# Mutating an antibody Fv against a matrin-type domain-containing protein

## The starting design

The design is an antibody Fv modelled against a matrin-type domain-containing protein from Aegilops tauschii subsp. strangulata.

Target sequence: SCQEFKCEICGNHSYWGRRAYERHFKEWRHQHGMRCLGIPNTKNFNEITSIKEATALWERIQAKQGQNKWRPDLEEEYEDKDGNIYNKKTYTDLQRQGLI

Starting design: VH: QVQLVESGGGVVQPGGSLRLSCAASGFTSSDDYMHWVRQVPGKGLEWVAIINYDGYDKYYADSVQGRFTISRDNSKKTLFLRMNSLRAEDTAVYYCAKFKGYSPYLYYWGQGTLVTVSS VL: DIQMTQSPSTLSASVGDRVTITCRASQGILNLLAWYQQKPGKAPKLLIYKASTLQSGVPSRFSGSGSGTEFTLTITSLQPEDFATYYCQQVFGLPTFGQGTKVEIK

The two are predicted to dock like this:
């Protein structure tokens, strides 16, 4: 009886009804999918369920901020809970101090 | 260093109940998701359940929905899995697991606790 | 659900051999794939994430490749400690694992 909404970012999971669909952008599956894409799950991405659209929007946002596209797969990285990237030495030092 | 230790496994008859615990130590943040993953002896891995840091967002595999309850007590750094209406197919080693940082891949695992459901 | 199919189920090899394990997804999962190693009586250990990125502390003889639906794990010079079962896992949606590949030393 409810309209079906699919979300590519959630691994093509279906949401039944408008309320469930609108809420899912803040729920685990969507947060996780955005985390997997390396894209922050901000309000800019509400109502976006297409990976291509999310990626394109993210690229435009980064370009407007004057930032080069970050390439985590080409650089050694250690990541904290806030998404900050450190080299191994810095990460280990901060973790030992309880700052991350 | 991060450590996860499961306990509470054992032998139970079909239809019975059991509560698993996972004691966590060695990390300074409790604001990430924690997971239960199970493995039938000699078989592959199956994700079971996930809970967010505050305990309100809980998600389950279809195979256990309505029968299992995940919960956590952050003051004791402990994760729980309450298993009701157990079936033979629930027989498995149960692991708790956690991401490292914001990476969405399971890096930290406990040693597992065996649950056997048999008559 | 996204199904992950591994091949072979069992693989016999000698120390020093080059070993390749394959994982196929039932739909495209980008590069959102992990490889785990599991030894008897032990928990799985994350080896590779994002299809090709080695986890810190994993020997360089392990490598991963692929994107979309086809992925491989390669061990370039098999060592005695590599005798284990290997699992792929997709993380694109509801996490699912392949059925495993047991690597036995012949």

Numbering is sequential along each chain. Binder residues are marked VH or VL, and all others belong to the target. All structures and effects on binding are computed, and none has been tested experimentally.

VH Tyr33, VH Ile50 and VH Tyr59 gather around target Trp28. Target Arg35 forms a salt bridge with VH Asp32 and meets the third VH loop, CDR-H3, through packing and backbone hydrogen bonds. VH Asp31 pairs with target Lys81, while the VL loops cover target Gly11, His32, Cys36 and Ile51.

Each variant is made from, and compared with, the best design so far, called the reference.

## VH p.Phe99His, VH p.Pro104Tyr and VL p.Val91Thr

VH Phe99 and VH Pro104 rest against target Arg35. The proline also touches Cys36, as does VL Val91, whose backbone hydrogen-bonds to His32. Is this variant a stronger binder than the reference?

Prediction: No, far weaker. No reliable pose emerges. Added polarity or the loss of proline's rigidity may disturb the packing, but the effects cannot be separated.

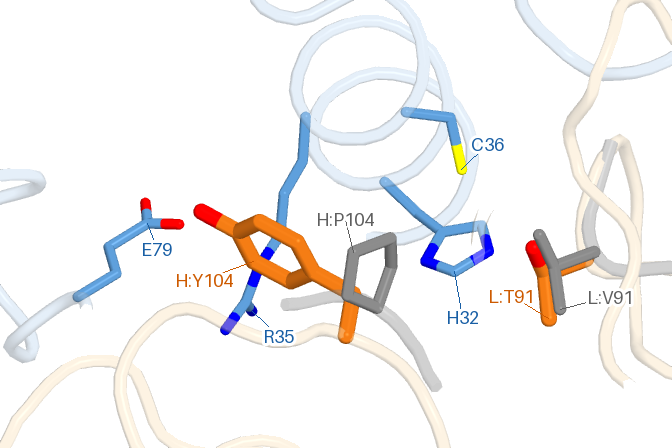
VH p.Pro104Tyr and VL p.Val91Thr are overlaid on the reference pose, with old side chains gray, new ones orange and target His32, Arg35 and Cys36 blue. In every panel, a dashed line is a polar contact in that particular model; the discussion ignores those that don't recur across predictions.

## VH p.Tyr33Phe

VH Tyr33 lies against target Trp28 and hydrogen-bonds to Gln31. How would you characterise the outcome of removing its hydroxyl?

Prediction: Impaired binding. The binder's placement becomes uncertain. Since phenylalanine keeps the ring, hydrogen bonding probably matters here.

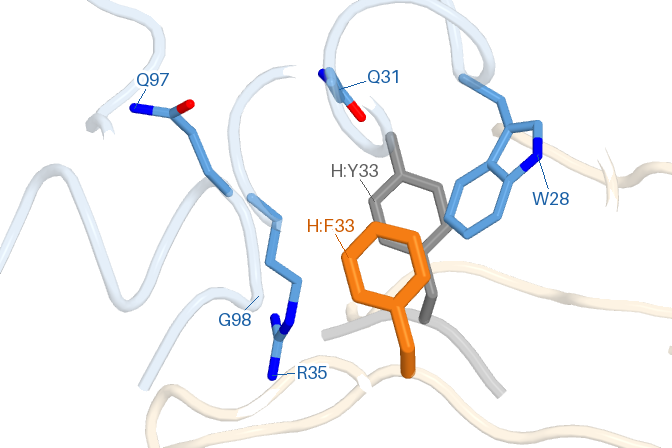
VH p.Tyr33Phe is shown with target Trp28, Gln31 and Arg35.

## VH p.Asp31His, VH p.Phe99Gly and VL p.Leu30Met

VH Asp31 pairs with target Lys81, VH Phe99 touches Arg35, and VL Leu30 meets Ile51. Is binding preserved, improved or reduced following these mutations?

Prediction: Greatly reduced. The new contacts cannot be assigned. Glycine removes the ring beside Arg35 and can loosen the loop, making it a plausible but unproven cause.

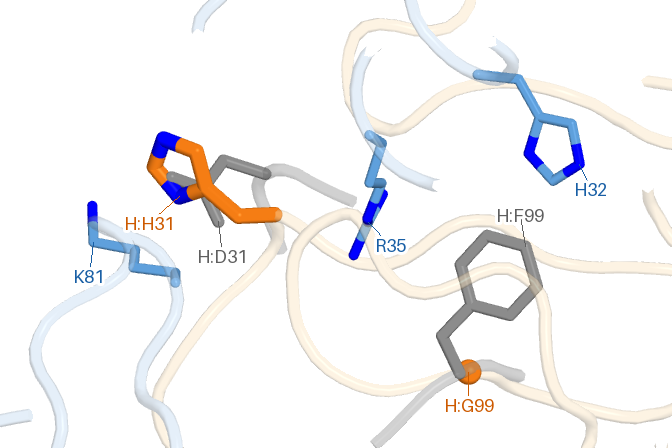
VH p.Asp31His and VH p.Phe99Gly are overlaid on the reference pose near target His32, Arg35 and Lys81.

## VH p.Asp31Asn

VH Asp31 forms a salt bridge with target Lys81, and asparagine is its uncharged counterpart. Does this mutation reduce binding?

Prediction: No, binding roughly holds, and the reference stays. In a shifted pose, VH Asn31 only grazes target Glu79, Lys81 and Gly83, while VL Leu94 gains contact with Arg29. The salt bridge seems dispensable, or the new contact offsets its loss.

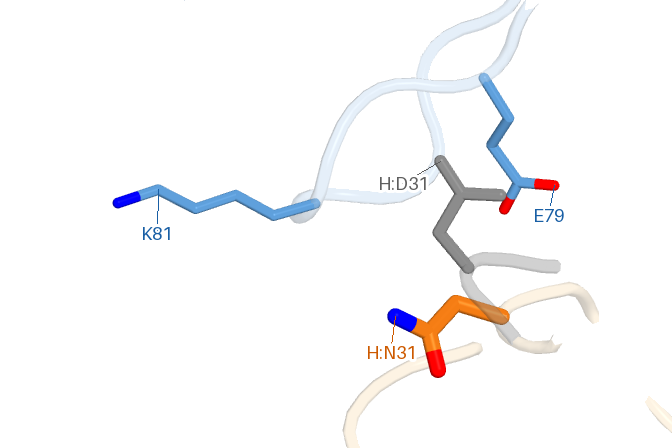
VH p.Asp31Asn appears near target Glu79 and Lys81, with the old binder overlaid on the new pose.

## VH p.Tyr33Arg

A long, positive side chain replaces the tyrosine that contacts target Trp28 and Gln31. Is this variant a stronger binder than the reference?

Prediction: No, far weaker. The complex has no dependable arrangement. Arginine can donate hydrogen bonds, but its length or its charge near target Arg35 may be unsuitable.

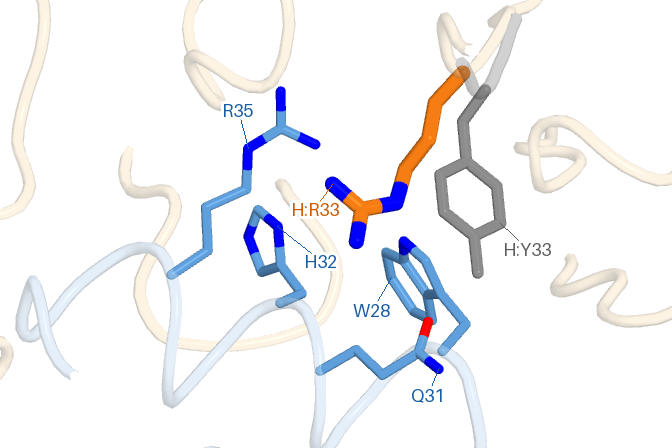
VH p.Tyr33Arg is overlaid on the reference pose beside target Trp28, Gln31 and Arg35.

## VH p.Phe99Ile and VL p.Leu30Asn

VH Phe99 lies against target Arg35, and VL Leu30 against Ile51. How would you characterise the binding outcome?

Prediction: Severely impaired binding. The pose is unresolved. Isoleucine lacks a flat face for arginine to lie on, and polar asparagine is a poor partner for Ile51, so either could contribute.

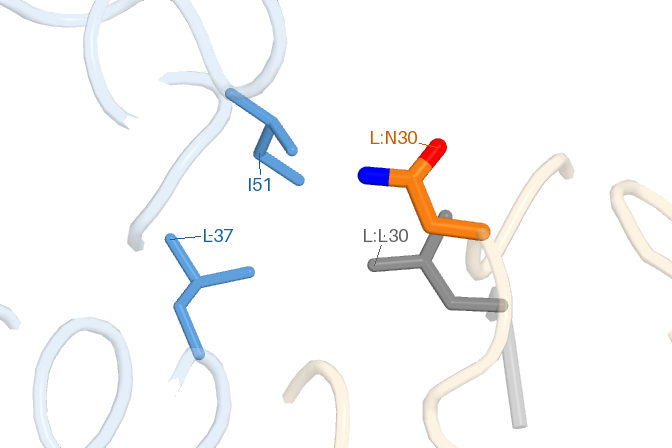
VL p.Leu30Asn is shown with target Leu37 and Ile51.

## VH p.Thr28Met, VH p.Pro104Trp and VL p.Leu32Ile

VH Thr28 has no consistent target contact. VH Pro104 touches Arg35 and shares Cys36 with VL Leu32. Is binding preserved, improved or reduced?

Prediction: Sharply reduced. No convincing placement is found. Tryptophan may be too bulky for the proline's space, though the other mutations could also matter.

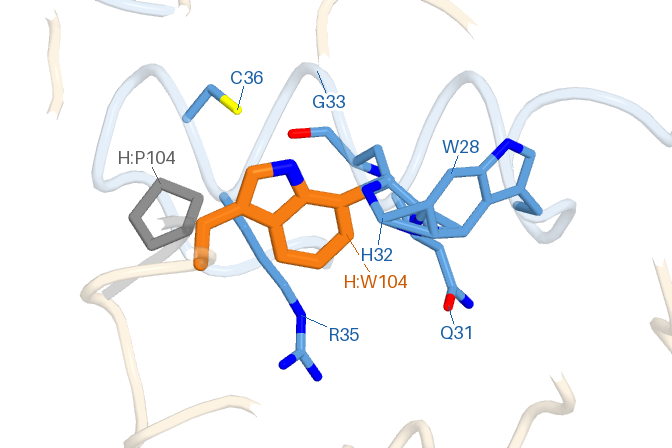
VH p.Pro104Trp is shown with target residues including His32, Arg35 and Cys36.

## VH p.Asp31Asn, VH p.Lys100Arg and VL p.Gly93Val

VH Asp31 pairs with target Lys81, VH Lys100 has no regular target partner, and VL Gly93 brushes Cys10 and His32. Do these mutations reduce binding?

Prediction: No, they increase it, and all three enter the reference. The pose shifts, and VL Val91 loses its packing with Cys36. Neither new VH residue holds a target contact, while VL Val93 lightly touches Gly11, Arg29 and His32.

These contacts do not explain the gain. VH p.Asp31Asn alone changes little, which suggests a role for the other mutations or the combination. Valine might, for example, restrain a loop that glycine leaves flexible.

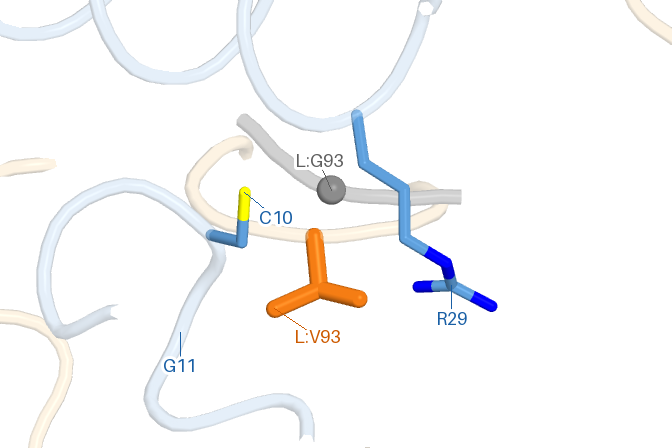
VL p.Gly93Val is shown with target Cys10, Gly11 and Arg29.

## VH p.Tyr102Glu and VH p.Pro104Tyr

VH Tyr102 now contacts target Arg35, Ile39, Pro40, Trp70, Pro72 and Glu77, hydrogen-bonding to Arg35 and the backbones of Ile39 and Pro72. VH Pro104 still meets Arg35 and Cys36. Is this variant a stronger binder than the reference?

Prediction: No, far weaker. Its position on the target is uncertain. Glutamate probably cannot replace the ring's broad packing, and losing proline may reshape the loop.

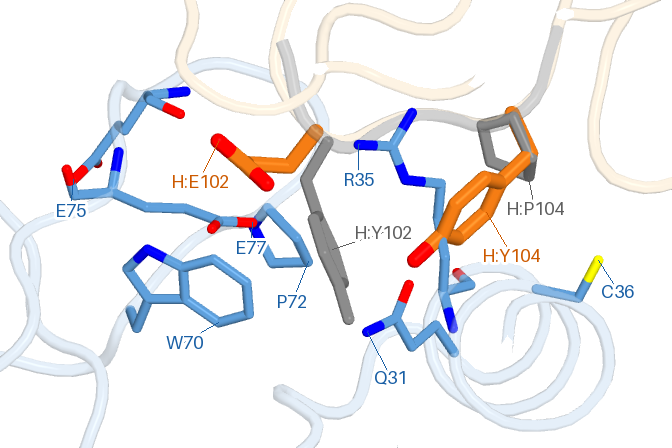
VH p.Tyr102Glu and VH p.Pro104Tyr are overlaid on the reference pose near target Arg35, Cys36, Trp70 and Pro72.

## VL p.Phe92Tyr and VL p.Val93Gly

VL Phe92 covers target Gly11, while VL Val93 skims Gly11, Arg29 and His32. How would you characterise the outcome of adding a hydroxyl and restoring glycine?

Prediction: Severely impaired binding. There is no trustworthy pose to inspect. The hydroxyl may fit poorly, or glycine may loosen the loop.

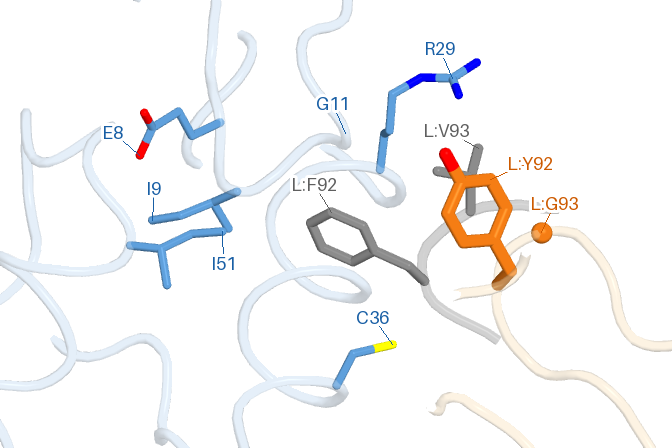
VL p.Phe92Tyr and VL p.Val93Gly are shown with target Ile9, Gly11, Arg29 and Ile51.

## VH p.Phe99Ile and VH p.Ser103Lys

VH Phe99 touches target Arg35, and VH Ser103 sits against Asp73. Is binding preserved, improved or reduced?

Prediction: Greatly reduced. Lysine could in principle pair with Asp73, but no settled pose supports this. Both variants containing VH p.Phe99Ile fare badly, which implicates the lost ring without isolating it.

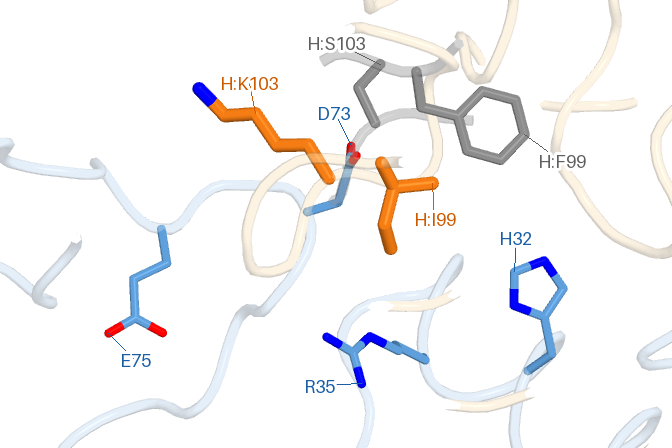
VH p.Phe99Ile and VH p.Ser103Lys are shown with target Arg35, Asp73 and Glu75.

## VH p.Ile50Trp, VH p.Tyr102Met and VH p.Pro104Tyr

VH Ile50 contacts target Trp28. VH Tyr102 spans a patch including Arg35, Ile39 and Pro72, and VH Pro104 meets Arg35 and Cys36. Do these mutations reduce binding?

Prediction: Yes, they reduce it greatly. The binder cannot be placed reliably. The larger rings may crowd the interface, while methionine lacks tyrosine's hydrogen-bonding hydroxyl.

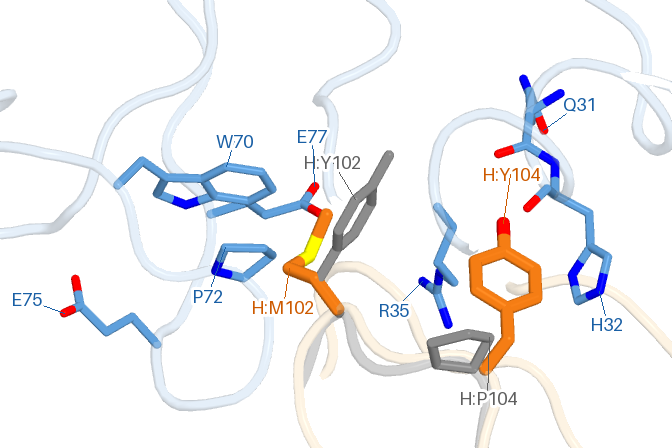
VH p.Tyr102Met and VH p.Pro104Tyr are overlaid on the reference pose near target Arg35, Trp70 and Pro72.

## VL p.Leu30Ile and VL p.Phe92Ile

VL Leu30 now only brushes target Leu37 and Ile51, and VL Phe92 lies over Gly11. Is this variant a stronger binder than the reference?

Prediction: No, far weaker. No clear pose results. Both positions remain hydrophobic, so shape probably matters: a flat ring may cover glycine's exposed backbone better than a branched chain does.

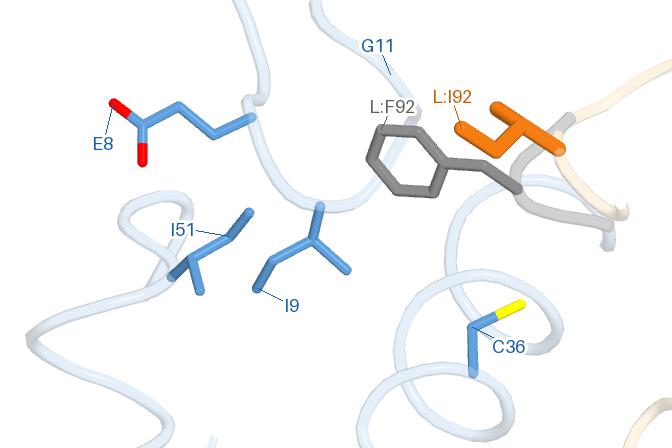
VL p.Phe92Ile is overlaid on the reference pose near target Ile9, Gly11 and Ile51.

## VH p.Tyr33Gln

VH Tyr33 still leans on target Trp28 and hydrogen-bonds to Gln31. How would you characterise the outcome of putting glutamine here?

Prediction: Improved binding, and this variant becomes the reference. VH Gln33 both touches and hydrogen-bonds to Trp28. Elsewhere, VH Tyr53 gains contact with Glu79, and VH Tyr102 with Ile85.

The position appears to prefer a neutral hydrogen-bonding side chain. Tyrosine and glutamine qualify, whereas phenylalanine and arginine, tried in the starting design, do not.

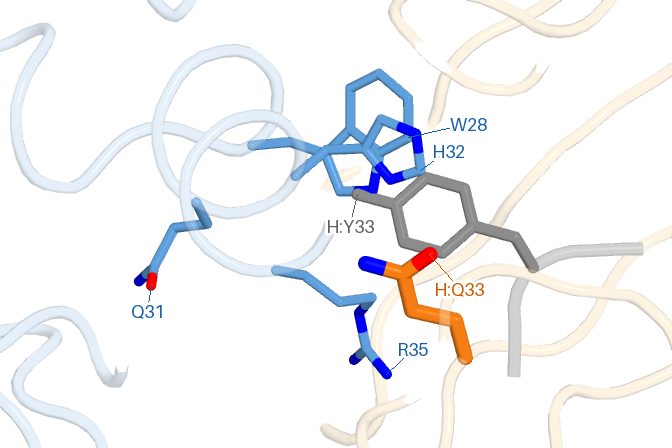
VH p.Tyr33Gln is shown with target Trp28, Gln31, His32 and Arg35.

## VH p.Tyr53Asp and VL p.Pro95Phe

VH Tyr53 rests against target Glu79, while VL Pro95 makes no lasting target contact. Is binding preserved, improved or reduced?

Prediction: Improved, and both mutations join the reference. In a shifted pose, VH Asp53 has no regular target partner, but VL Phe95 lies against Trp28 and His32. VH Asp32 is no longer close to the like-charged Glu77. VH Gln33 loses its packing with Trp28 but keeps the hydrogen bond, and VH Tyr102 leaves Pro40.

New aromatic packing and reduced repulsion may outweigh these losses, though neither mutation is tested alone.

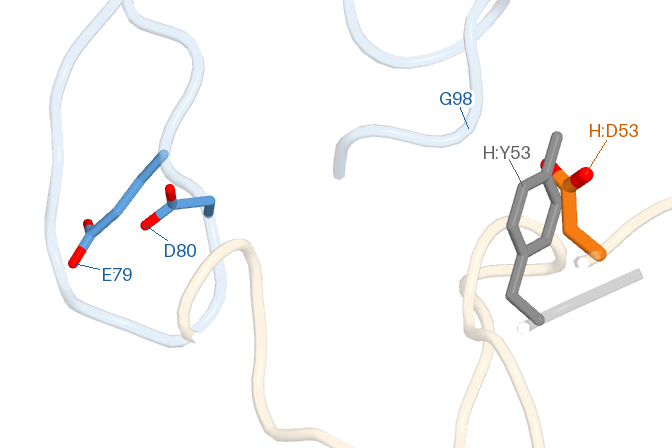
VH p.Tyr53Asp is shown with target Glu79, Asp80 and Gly98.

## VH p.Asp57Ile, VH p.Tyr102Phe and VL p.Leu30Lys

VH Asp57 touches target Trp28, and VL Leu30 touches Ile51. VH Tyr102 lies along Arg35, Gly38 and Ile39, hydrogen-bonding to Arg35 and the Ile39 backbone. Do these mutations reduce binding?

Prediction: Yes, they reduce it sharply. The modelled pose is unreliable. Possible causes include losing the hydroxyl that probably bonds to Ile39, placing charge beside Ile51 and altering the fit at Trp28.

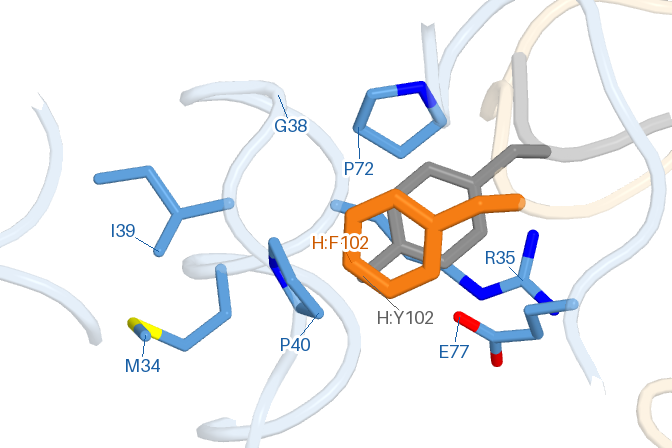
VH p.Tyr102Phe is shown with target Arg35, Gly38, Ile39 and Pro40.

## VH p.Tyr105Phe and VH p.Tyr107Asn

Neither of these CDR-H3 tyrosines consistently touches the target. Is this variant a stronger binder than the reference?

Prediction: No, far weaker. The replacements also lack regular target contacts, yet the pose shifts. Target Arg35 loses its packing with VH Phe99 and its hydrogen bonds to the backbones of VH Gly101 and VH Tyr102. New contacts of VH Pro104 with His32 and VL Phe92 with Ile9 apparently do not compensate. One or both tyrosines may support the loop's shape.

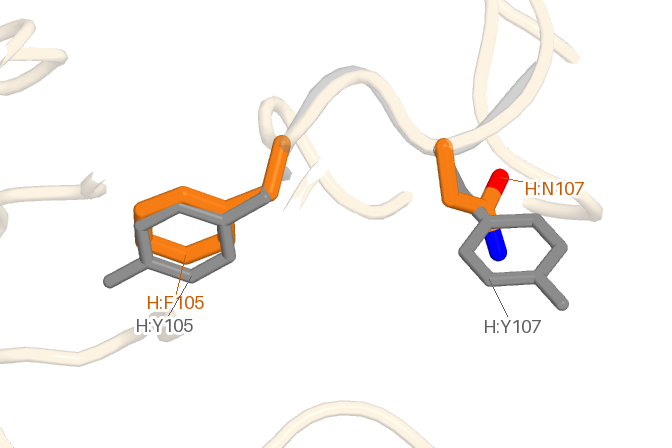
VH p.Tyr105Phe and VH p.Tyr107Asn appear with the old binder overlaid on the new pose and no target residue close enough to draw.

## The resulting design

The best design carries VH p.Asp31Asn, VH p.Tyr33Gln, VH p.Tyr53Asp, VH p.Lys100Arg, VL p.Gly93Val and VL p.Pro95Phe. It is predicted to bind far better than the start, with a confidently modelled interface.

Final design: VH: QVQLVESGGGVVQPGGSLRLSCAASGFTSSNDQMHWVRQVPGKGLEWVAIINDDGYDKYYADSVQGRFTISRDNSKKTLFLRMNSLRAEDTAVYYCAKFRGYSPYLYYWGQGTLVTVSS VL: DIQMTQSPSTLSASVGDRVTITCRASQGILNLLAWYQQKPGKAPKLLIYKASTLQSGVPSRFSGSGSGTEFTLTITSLQPEDFATYYCQQVFVLFTFGQGTKVEIK

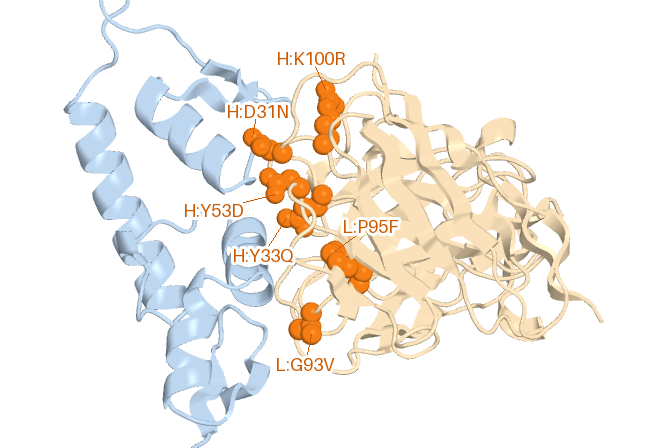
The whole final complex shows the target in pale blue, the binder in pale orange and the mutated side chains as orange spheres.

## What this target wants from a binder

The predictions favor a grip on the helical face bearing target Trp28, His32, Arg35 and Cys36. Around Trp28, they favor a neutral hydrogen-bonding residue such as VH Gln33, with packing from VH Ile50, VH Asp57, VH Tyr59, VL Leu94 and aromatic VL Phe95.

At Arg35, they favor keeping the ring of VH Phe99, the compact VH Pro104 and the backbone hydrogen bonds of VH Gly101 and VH Tyr102, whose side chain also bonds to Ile39. Hydrophobic VL Leu30, VL Leu32 and VL Phe92 cover Ile51, Cys36 and Gly11 respectively, while the VL Val91 backbone bonds to His32. The salt bridge to Lys81 appears optional.

The predictions disfavor phenylalanine or arginine at VH position 33. Less certainly, because the mutations come in groups, they disfavor bulky rings at VH position 104 and replacing VH Phe99, VH Tyr102, VL Leu30 or VL Phe92. Even CDR-H3 residues without target contacts deserve care, since they may hold the loop against Arg35.